# Fitting a nanobody to ribosomal protein uS8c

How do you cover a protein surface where oily side chains and aromatic rings lie beside positive charges and exposed backbone? Burying the oily parts is generally favorable, but every polar group that loses its water needs a new partner. That is the problem at this site on the small ribosomal subunit protein uS8c from Gnetum parvifolium. All structures and binding effects here are computed rather than measured, so they may be mistaken.

Target sequence: MDTITNLITSIKNAYMVKKQTVRVNATRINENFGRILLQEGFIRNIREHKDGQKFFLIFTLKYRKRGEKIITLKRISRPGWRIYSDFPKIPKVLGGMGIVILFTSQGIMTDREARKKKIGGELLCFVW

Starting nanobody: EVQLVESGGGLVQAGGSLRLSCVASGITISDDILAWYRQPPGNERDWVATIVEGTTFYADSVKGRFTVSRDNAKNTLYLQMNSLEPEDTATYYCWDLDYNIWGQGTLVTVSS

Backbone model:
């Protein structure tokens, strides 16, 4: 997914330069990815913004009190080598402290949700 | 062909030490998210330790006793296990999250 690579890069770059927000295209994938980050406590807020004829999402980034980022993201699946997991093969990572975000037939979800729904998918990103 | 092969398991007395190795072939593991899991007899596979971006994480049950490390020159992941207890008896597996592949496992038996 070109969209996921762009999203991860945008978030990483925003953290590197210590921005308070990051603007990304308002796609269903980006919205669902961002909602997972929000639900898991990795970002503070999501809002929609229209600029001209295009819709964007604004993620409000979270930092520790000393300005340290609270999130690390690593892309797993890549265009030249897609990585998949069947339902029962998605292990809990870091004893549950991190999450794997998957692209499934039912949309973007966490490894926890995929396990509950008993579905597999493409491993997009590890977040911790 | 992409493979992870564990070795170094065996029988050891309580209080003893073992070092497990996981050698990768067909891929380079230098920047991968790598982990050790273990499956005690008759139980599910449990997380033991992870190394990602030079940072290590450990299950509470092994903190202070086990050390995970990586030797990029040998394309090998290690698990140093000290102060072994009978409860550490299990088949130990390495896992590469970046490729979602597992090794075949190496059996560790800790006798009292």
């Amino acid at each position: 997914m070109d969209t996921i690579t762009n999203l991860i890069t945008s978030i990483k770059n925003a953290y590197m330069v210590k921005k308070q927000t990051v603007r990304v295209n308002a796609t269903r994938i980006n919205e669902n990815f961002g909602r997972i980050l929000l639900q898991e406590g990795f970002i503070r807020n999501i809002r929609e913004h229209k600029d001209g004829q295009k819709f964007f999402l604004i993620f409000t980034l979270k930092y520790r009190k000393r300005g340290e980022k609270i999130i690390t993201l690593k892309r797993i699946s890549r265009p030249g080598w897609r990585i998949y997991s069947d339902f029962p093969k998605i292990p809990k990572v870091l004893g549950g402290m991190g999450i794997v975000i998957l692209f499934t037939s039912q949309g973007i979800m966490t490894d926890r949700e995929a396990r509950k729904k008993k579905i597999g998918g493409e491993l997009l990103c590890f977040v911790w | 062909e992409v493979q992870l092969v564990e070795s170094g398991g065996g029988l050891v007395q309580a209080g003893g030490s073992l070092r497990l190795s996981c050698v990768a072939s067909g891929i380079t593991i230098s920047d991968d998210i790598l982990a050790w899991y273990r499956q005690p007899p008759g139980n599910e596979r449990d997380w033991v330790a992870t190394i990602v971006e030079g940072t290590t994480f450990y299950a509470d049950s092994v903190k202070g006793r086990f050390t995970v490390s990586r030797d990029n020159a040998k394309n090998t992941l290690y698990l140093q296990m000290n102060s072994l207890e009978p409860e550490d008896t299990a088949t130990y597996y390495c896992w590469d999250l970046d490729y979602n592949i597992w090794g075949q496992g190496t059996l560790v038996t800790v006798s009292s």

Numbering runs sequentially along each chain and follows no antibody scheme. CDR1, CDR2 and CDR3 are the nanobody's binding loops. Each mutant is built on and compared with the reference, the best design so far, which is initially the starting nanobody.

## Mutant 1

Q: What happens when the binder changes Glu53 to Gly in CDR2 and Tyr99 to Met in CDR3?

A: The modelled interaction gets much weaker. In the reference, Glu53 rests against target Trp128 and Tyr99 against target Trp81. The mutant has no reliable placement on the target, and neither substitution can be blamed alone.

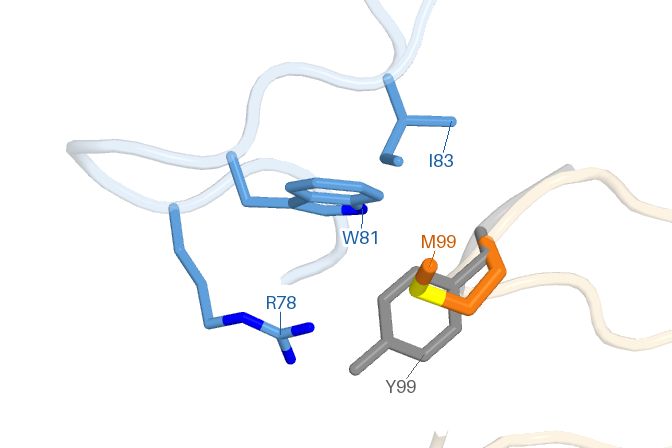
Tyr99 to Met, with the old side chain in gray, the new one in orange, and target Arg78, Trp81 and Ile83 in blue. The close-ups each come from a single predicted structure, whose polar contacts are dashed; the discussion ignores those that don't recur across predictions.

## Mutant 2

Q: How does CDR3 respond to Leu97 to Met together with Asp98 to Val?

A: The pair weakens the modelled interaction. Leu97 normally nestles against target Ile76, Val100 and Phe126, while Asp98 forms a salt bridge with target Lys74. Valine cannot supply that charge, a plausible cost, but the new pose is uncertain and methionine may contribute too.

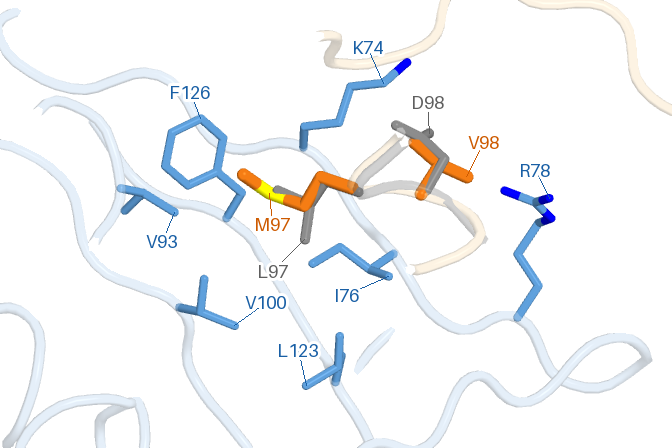
Leu97 to Met and Asp98 to Val, near target Lys74, Ile76, Val100 and Phe126.

## Mutant 3

Q: What does Tyr99 to Val do on its own?

A: Predicted binding gets weaker. The new contacts cannot be trusted, but a short, branched valine probably covers less of target Trp81 than the flat tyrosine ring does.

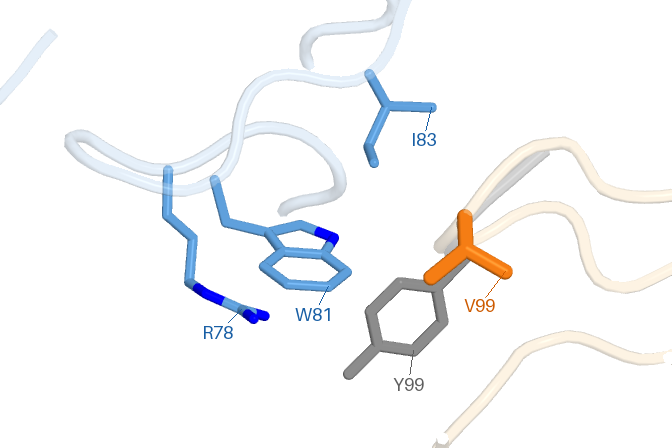
Tyr99 to Val, beside target Arg78, Trp81 and Ile83.

## Mutant 4

Q: What about Ile33 to Glu in CDR1?

A: The modelled interaction becomes far weaker, with no dependable pose. Ile33 lies against target Lys74 and Phe126. An acid might seem a natural partner for lysine, but burying a charge beside the phenylalanine ring probably costs more than it returns.

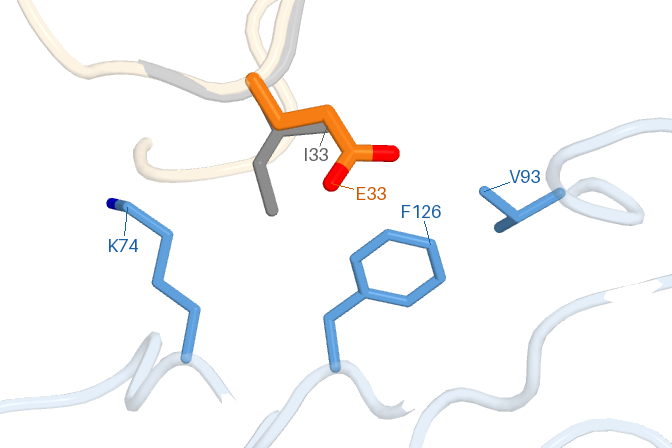
Ile33 to Glu, laid onto the reference pose beside target Lys74, Val93 and Phe126.

## Mutant 5

Q: Does Asp98 to Glu, which keeps the charge, make a difference?

A: Yes, the computed interaction weakens. Glutamate is one carbon longer than the aspartate that pairs with target Lys74. Its placement is unresolved, but the result suggests that reach matters here as well as charge.

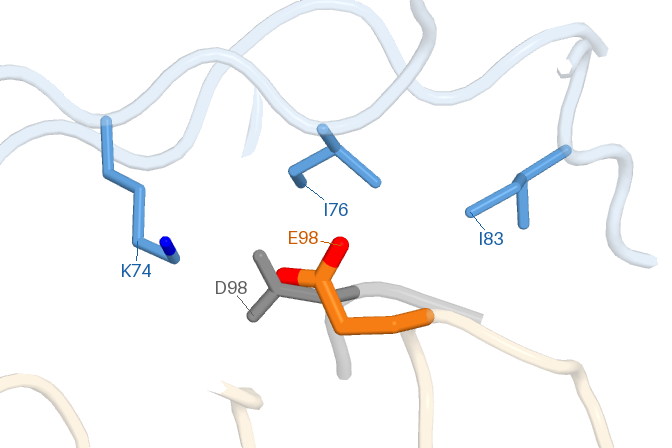
Asp98 to Glu, with target Lys74, Ile76 and Ile83.

## Mutant 6

Q: How does Leu97 to Phe fare?

A: It gives a much weaker modelled interaction and no convincing pose. Both residues are hydrophobic, so shape is the likely issue. The space among target Ile76, Val100 and Phe126 may fit a leucine but not a larger, rigid ring.

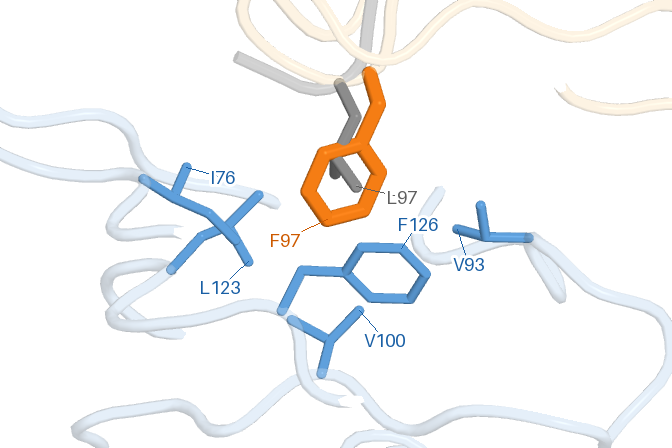
Leu97 to Phe, among target Ile76, Val93, Val100, Leu123 and Phe126.

## Mutant 7

Q: What follows from Tyr99 to Gln?

A: The predicted interaction is weaker. Glutamine still lies against target Trp81 and even adds a hydrogen bond to it, while binder Asn100 loses touch with target Leu123. The new bond apparently does not repay the loss of the ring and the neighboring packing.

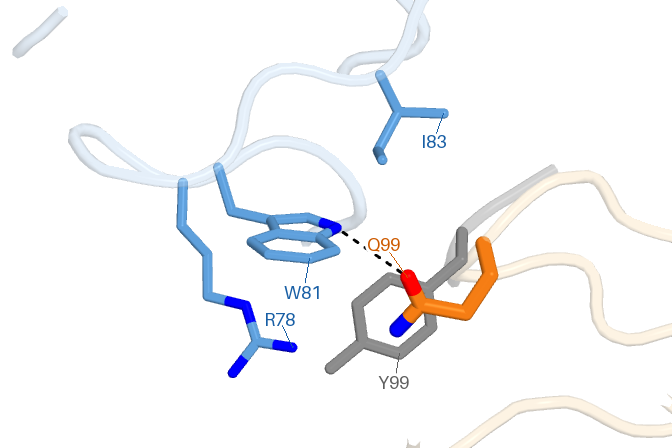
Tyr99 to Gln, next to target Arg78, Trp81 and Ile83.

## Mutant 8

Q: And Leu97 to Lys?

A: Modelled binding weakens sharply, and the binder's position becomes uncertain. Lysine would bring a charge among target Ile76, Val100 and Phe126, whose nonpolar side chains could do little to replace its lost water.

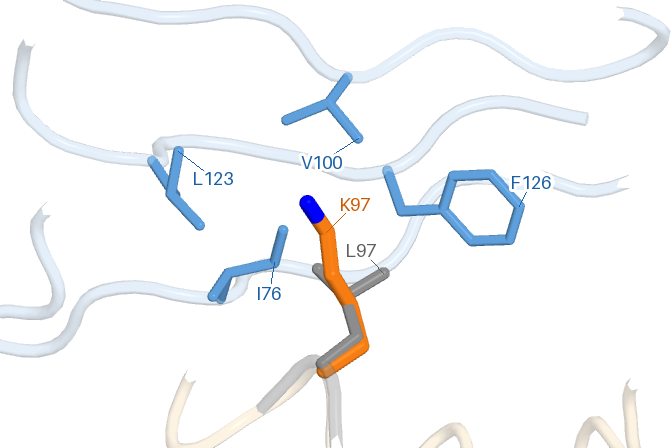
Lysine replacing Leu97, laid onto the reference pose with target Ile76, Val100, Leu123 and Phe126.

## Mutant 9

Q: What is the effect of Phe57 to Trp in CDR2?

A: The result is a weaker modelled interaction. Phe57 leans on target Leu94. The bigger indole ring may fit that spot less well, although there is no trustworthy pose to confirm it.

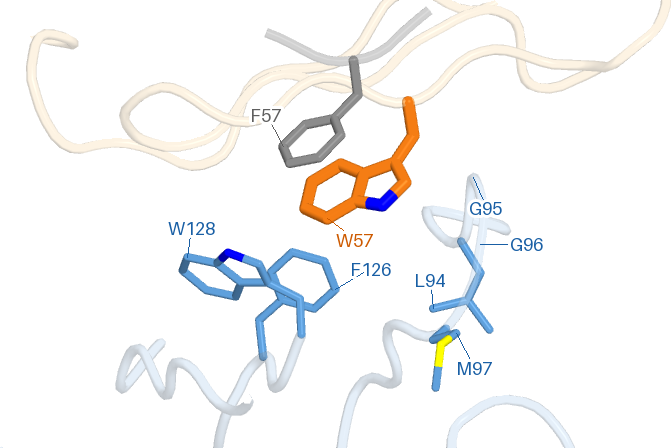
Phe57 to Trp, near target Leu94, Gly95, Met97 and Trp128.

## Mutant 10

Q: What about Phe57 to Leu at the same position?

A: The modelled interaction gets much weaker, again without a settled pose. Leucine keeps the oily character but offers target Leu94 no flat face. Taken with the tryptophan result, this suggests a preference for a ring of phenylalanine's size.

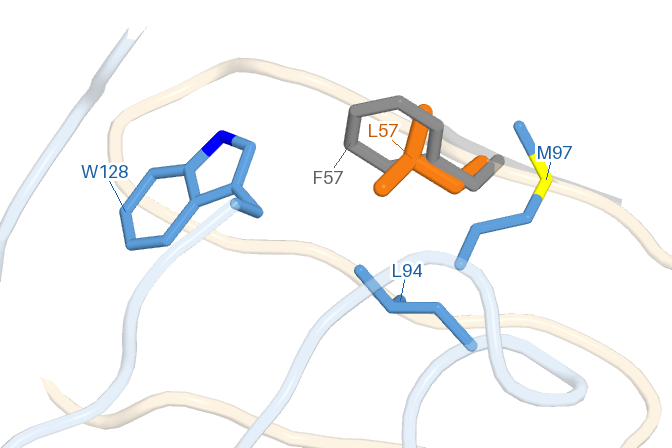
Phe57 to Leu, with target Leu94, Met97 and Trp128.

## Mutant 11

Q: How do Asp31 to Ser in CDR1 and Leu97 to Arg behave together?

A: Predicted binding is far weaker, and the new contacts are unclear. Asp31 hydrogen bonds to target Lys74 through its own backbone, which serine could also do. Arginine in leucine's hydrophobic seat is the likelier cause, given mutant 8, but this pair does not isolate it.

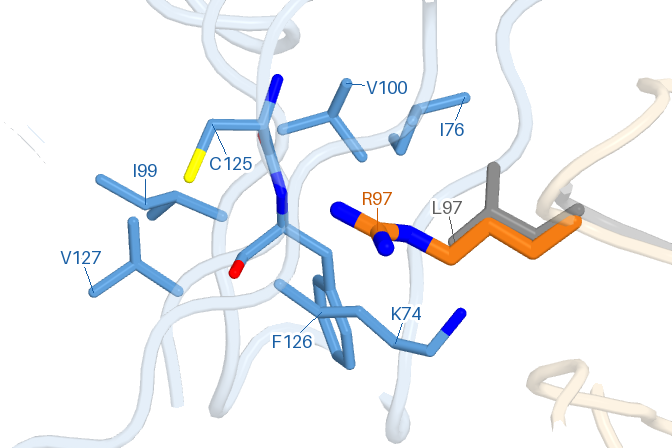
Leu97 to Arg, laid onto the reference pose near target Lys74, Ile76, Val100 and Phe126.

## Mutant 12

Q: What does Asn100 to His do in CDR3?

A: The modelled interaction gets stronger, and this mutant becomes the reference. Asparagine touches target Leu123 and hydrogen bonds to the backbone of target Tyr84. Histidine bonds to target Ser85 instead and lies against Ser85, Lys89, Ile90 and Leu123. Its polar ring seems to suit this mixed patch by covering more surface while still offering a hydrogen bond.

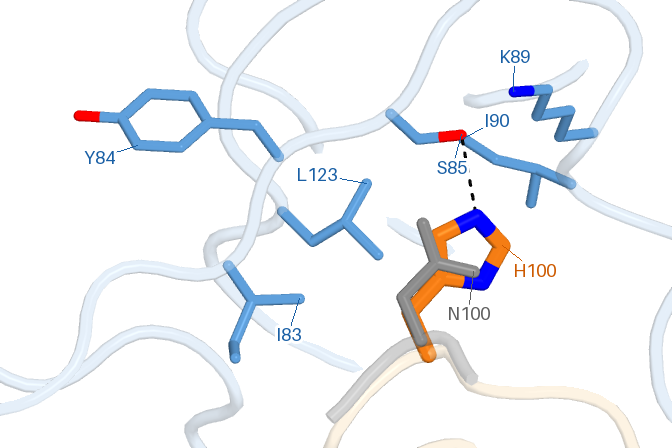
Asn100 to His, among target Tyr84, Ser85, Lys89, Ile90 and Leu123.

## Mutant 13

Q: What comes of combining Ile33 to Tyr with His100 to Tyr?

A: Together they weaken the computed interaction. Ile33 touches target Lys74, Phe126 and Trp128 in the current reference, whereas Tyr33 meets Val93, Leu94 and Trp128 and hydrogen bonds to the Leu94 backbone. Tyr100 lies against target Ile76, Ile83, Pro91 and Leu123, without histidine's bond to Ser85.

Other contacts shift too. Binder Asp31 loses its bond to target Lys74, and binder Trp95 trades target Val93 for Phe126. The larger rings may be nudging the whole binder, though their separate effects are unknown.

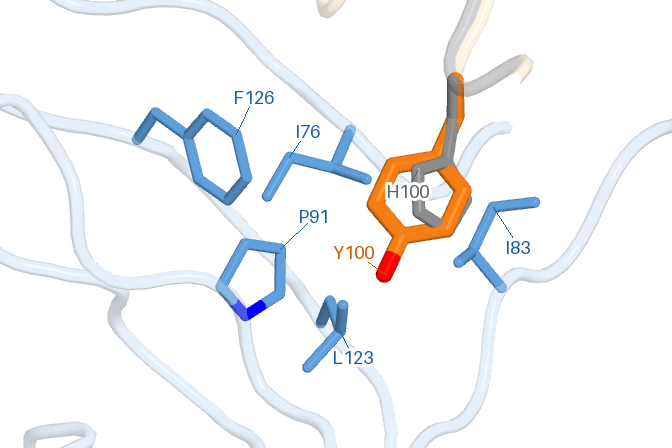
His100 to Tyr, with the old binder laid onto the new pose near target Ile76, Ile83, Pro91 and Leu123.

## Mutant 14

Q: How does the binder take Ile33 to Asp?

A: Its modelled interaction becomes much weaker, and no clear pose emerges. As with glutamate, the likely problem is a carboxylate beside the target's aromatic rings, here Phe126 and Trp128, despite the nearby Lys74.

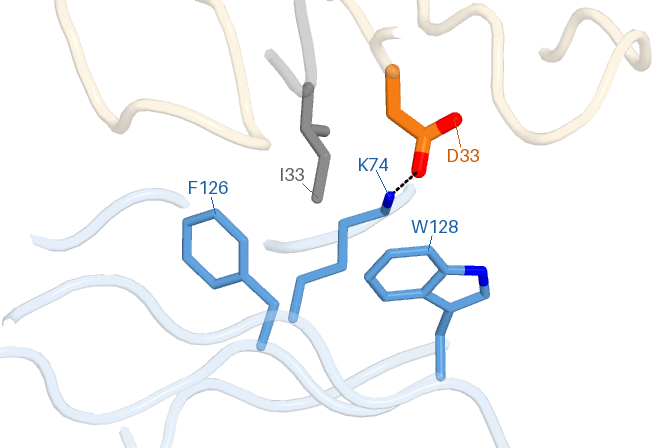
Ile33 to Asp, facing target Lys74, Phe126 and Trp128.

## Mutant 15

Q: And what of Ile33 to Val?

A: The modelled interaction strengthens, so Val33 joins His100 in the reference. Valine keeps the contact with target Phe126 but gives up those with Lys74 and Trp128. The contacts alone do not explain the gain. A smaller nonpolar residue may simply let its neighbors settle better.

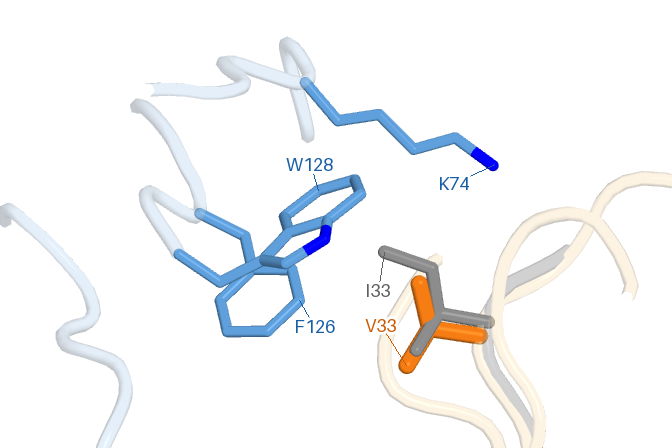
Ile33 to Val, facing target Lys74, Phe126 and Trp128.

## Mutant 16

Q: What happens with Asp31 to Asn in CDR1 plus Val52 to Met in CDR2?

A: Predicted binding gets stronger, and both substitutions enter the reference. Asn31 keeps the backbone hydrogen bond to target Lys74. Where valine reaches only target Trp128, the longer, flexible methionine spans Leu94, Phe126 and Trp128.

Elsewhere, binder Leu97 picks up target Val93, binder His100 picks up target Ile83, and binder Glu53 leaves target Trp128. Methionine's wider hydrophobic coverage is a plausible explanation, but neither substitution is tested alone.

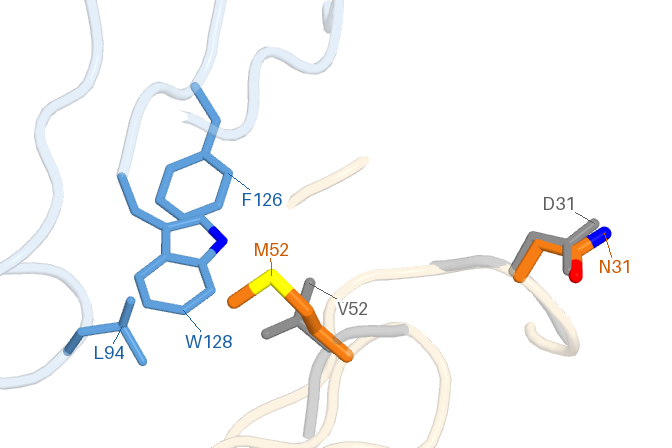
Val52 to Met and Asp31 to Asn, with target Leu94, Phe126 and Trp128.

## Mutant 17

Q: Where do Ile27 to Lys in CDR1 and Tyr99 to Phe lead?

A: The modelled interaction is essentially unchanged, and the reference stays. Both positions touch target Trp81 before and after. Unless opposing effects cancel, the tyrosine hydroxyl appears dispensable, and lysine's carbon chain may stand in for isoleucine.

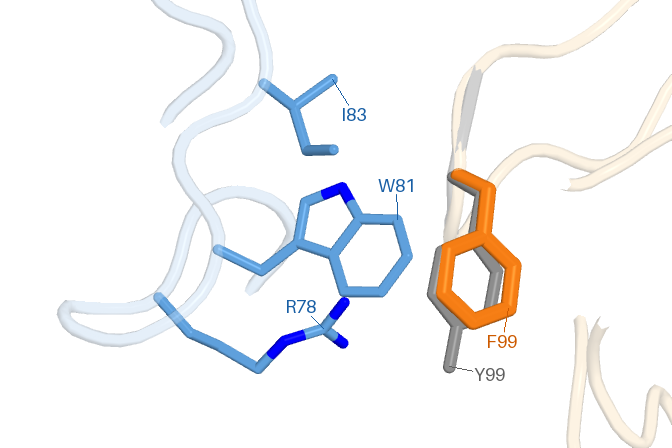
Tyr99 to Phe, beside target Arg78, Trp81 and Ile83.

## Mutant 18

Q: How about Asp32 to Glu in CDR1 with Met52 to Phe?

A: This combination makes the modelled interaction weaker. Asp32 only grazes target Lys74, and glutamate finds no lasting contact. Phe52 keeps target Phe126 but exchanges Leu94 and Trp128 for Thr72 and Lys74. Binder Val33 now touches target Lys74, while binder His100 loses target Ile83. Leaving part of the hydrophobic patch may be the cost, though Glu32 could share the responsibility.

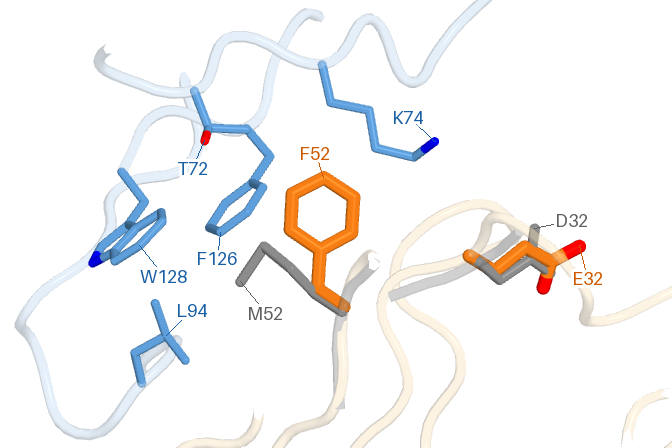
Met52 to Phe and Asp32 to Glu, near target Thr72, Lys74, Leu94, Phe126 and Trp128.

## Mutant 19

Q: What results from Met52 to Asp along with Trp95 to Phe in CDR3?

A: The computed interaction is far weaker, with no reliable pose. Aspartate would put a charge where methionine covers target Leu94, Phe126 and Trp128, and phenylalanine shrinks the ring that rests on target Pro91 and Val93. Either or both could be responsible.

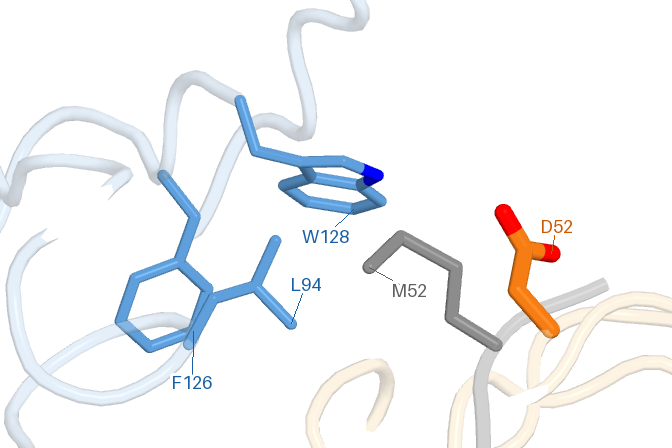
Met52 to Asp, against target Leu94, Phe126 and Trp128.

## What this target wants

The best design is mutant 16, which carries Asp31 to Asn, Ile33 to Val, Val52 to Met and Asn100 to His. Its modelled interaction is much stronger than that of the starting nanobody, and its interface is predicted with confidence.

Final nanobody: EVQLVESGGGLVQAGGSLRLSCVASGITISNDVLAWYRQPPGNERDWVATIMEGTTFYADSVKGRFTVSRDNAKNTLYLQMNSLEPEDTATYYCWDLDYHIWGQGTLVTVSS

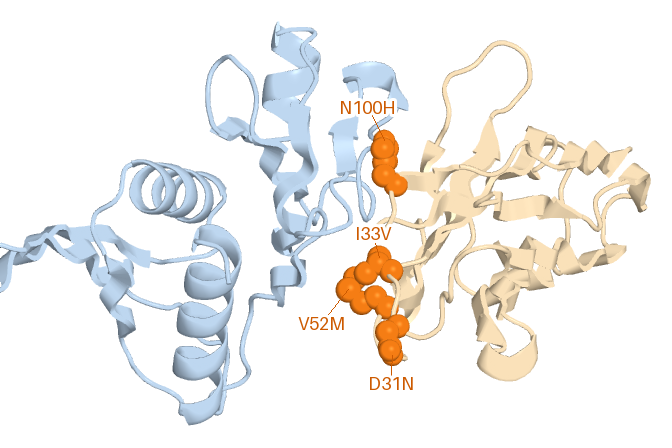
The final complex, with the target in pale blue, the binder in pale orange, and side chains that differ from the start as orange spheres.

The predictions favor a closely fitted hydrophobic center. Binder Leu97 meets target Ile76, Val93 and Phe126, while flexible Met52 spans target Leu94, Phe126 and Trp128. Binder Phe57 covers target Leu94 and Trp128, and binder Trp95 covers target Pro91 and Val93. Position 99 does best with an aromatic ring against target Trp81. Position 33 prefers a small, nonpolar valine, even though it is not a main contact in the final complex.

Around that center, the predictions favor well-placed polar groups: a short acid at binder position 98 for target Lys74, a backbone hydrogen bond from position 31 to the same lysine, and histidine at 100 for target Ser85 and its neighbors. The binder's framework also takes part, although it is never varied here. Its Tyr37 and Trp102 touch target Pro91 and bond to nearby backbone, and its Trp47 lies on target Leu94 and Gly95.

The predictions argue against acids at binder position 33, a positive charge or bulky ring at 97, a longer acid at 98, leucine or tryptophan at 57, and removing the ring at 99. On this surface, a nearby opposite charge or an extra hydrogen bond appears to count for less than a side chain of the right size and shape.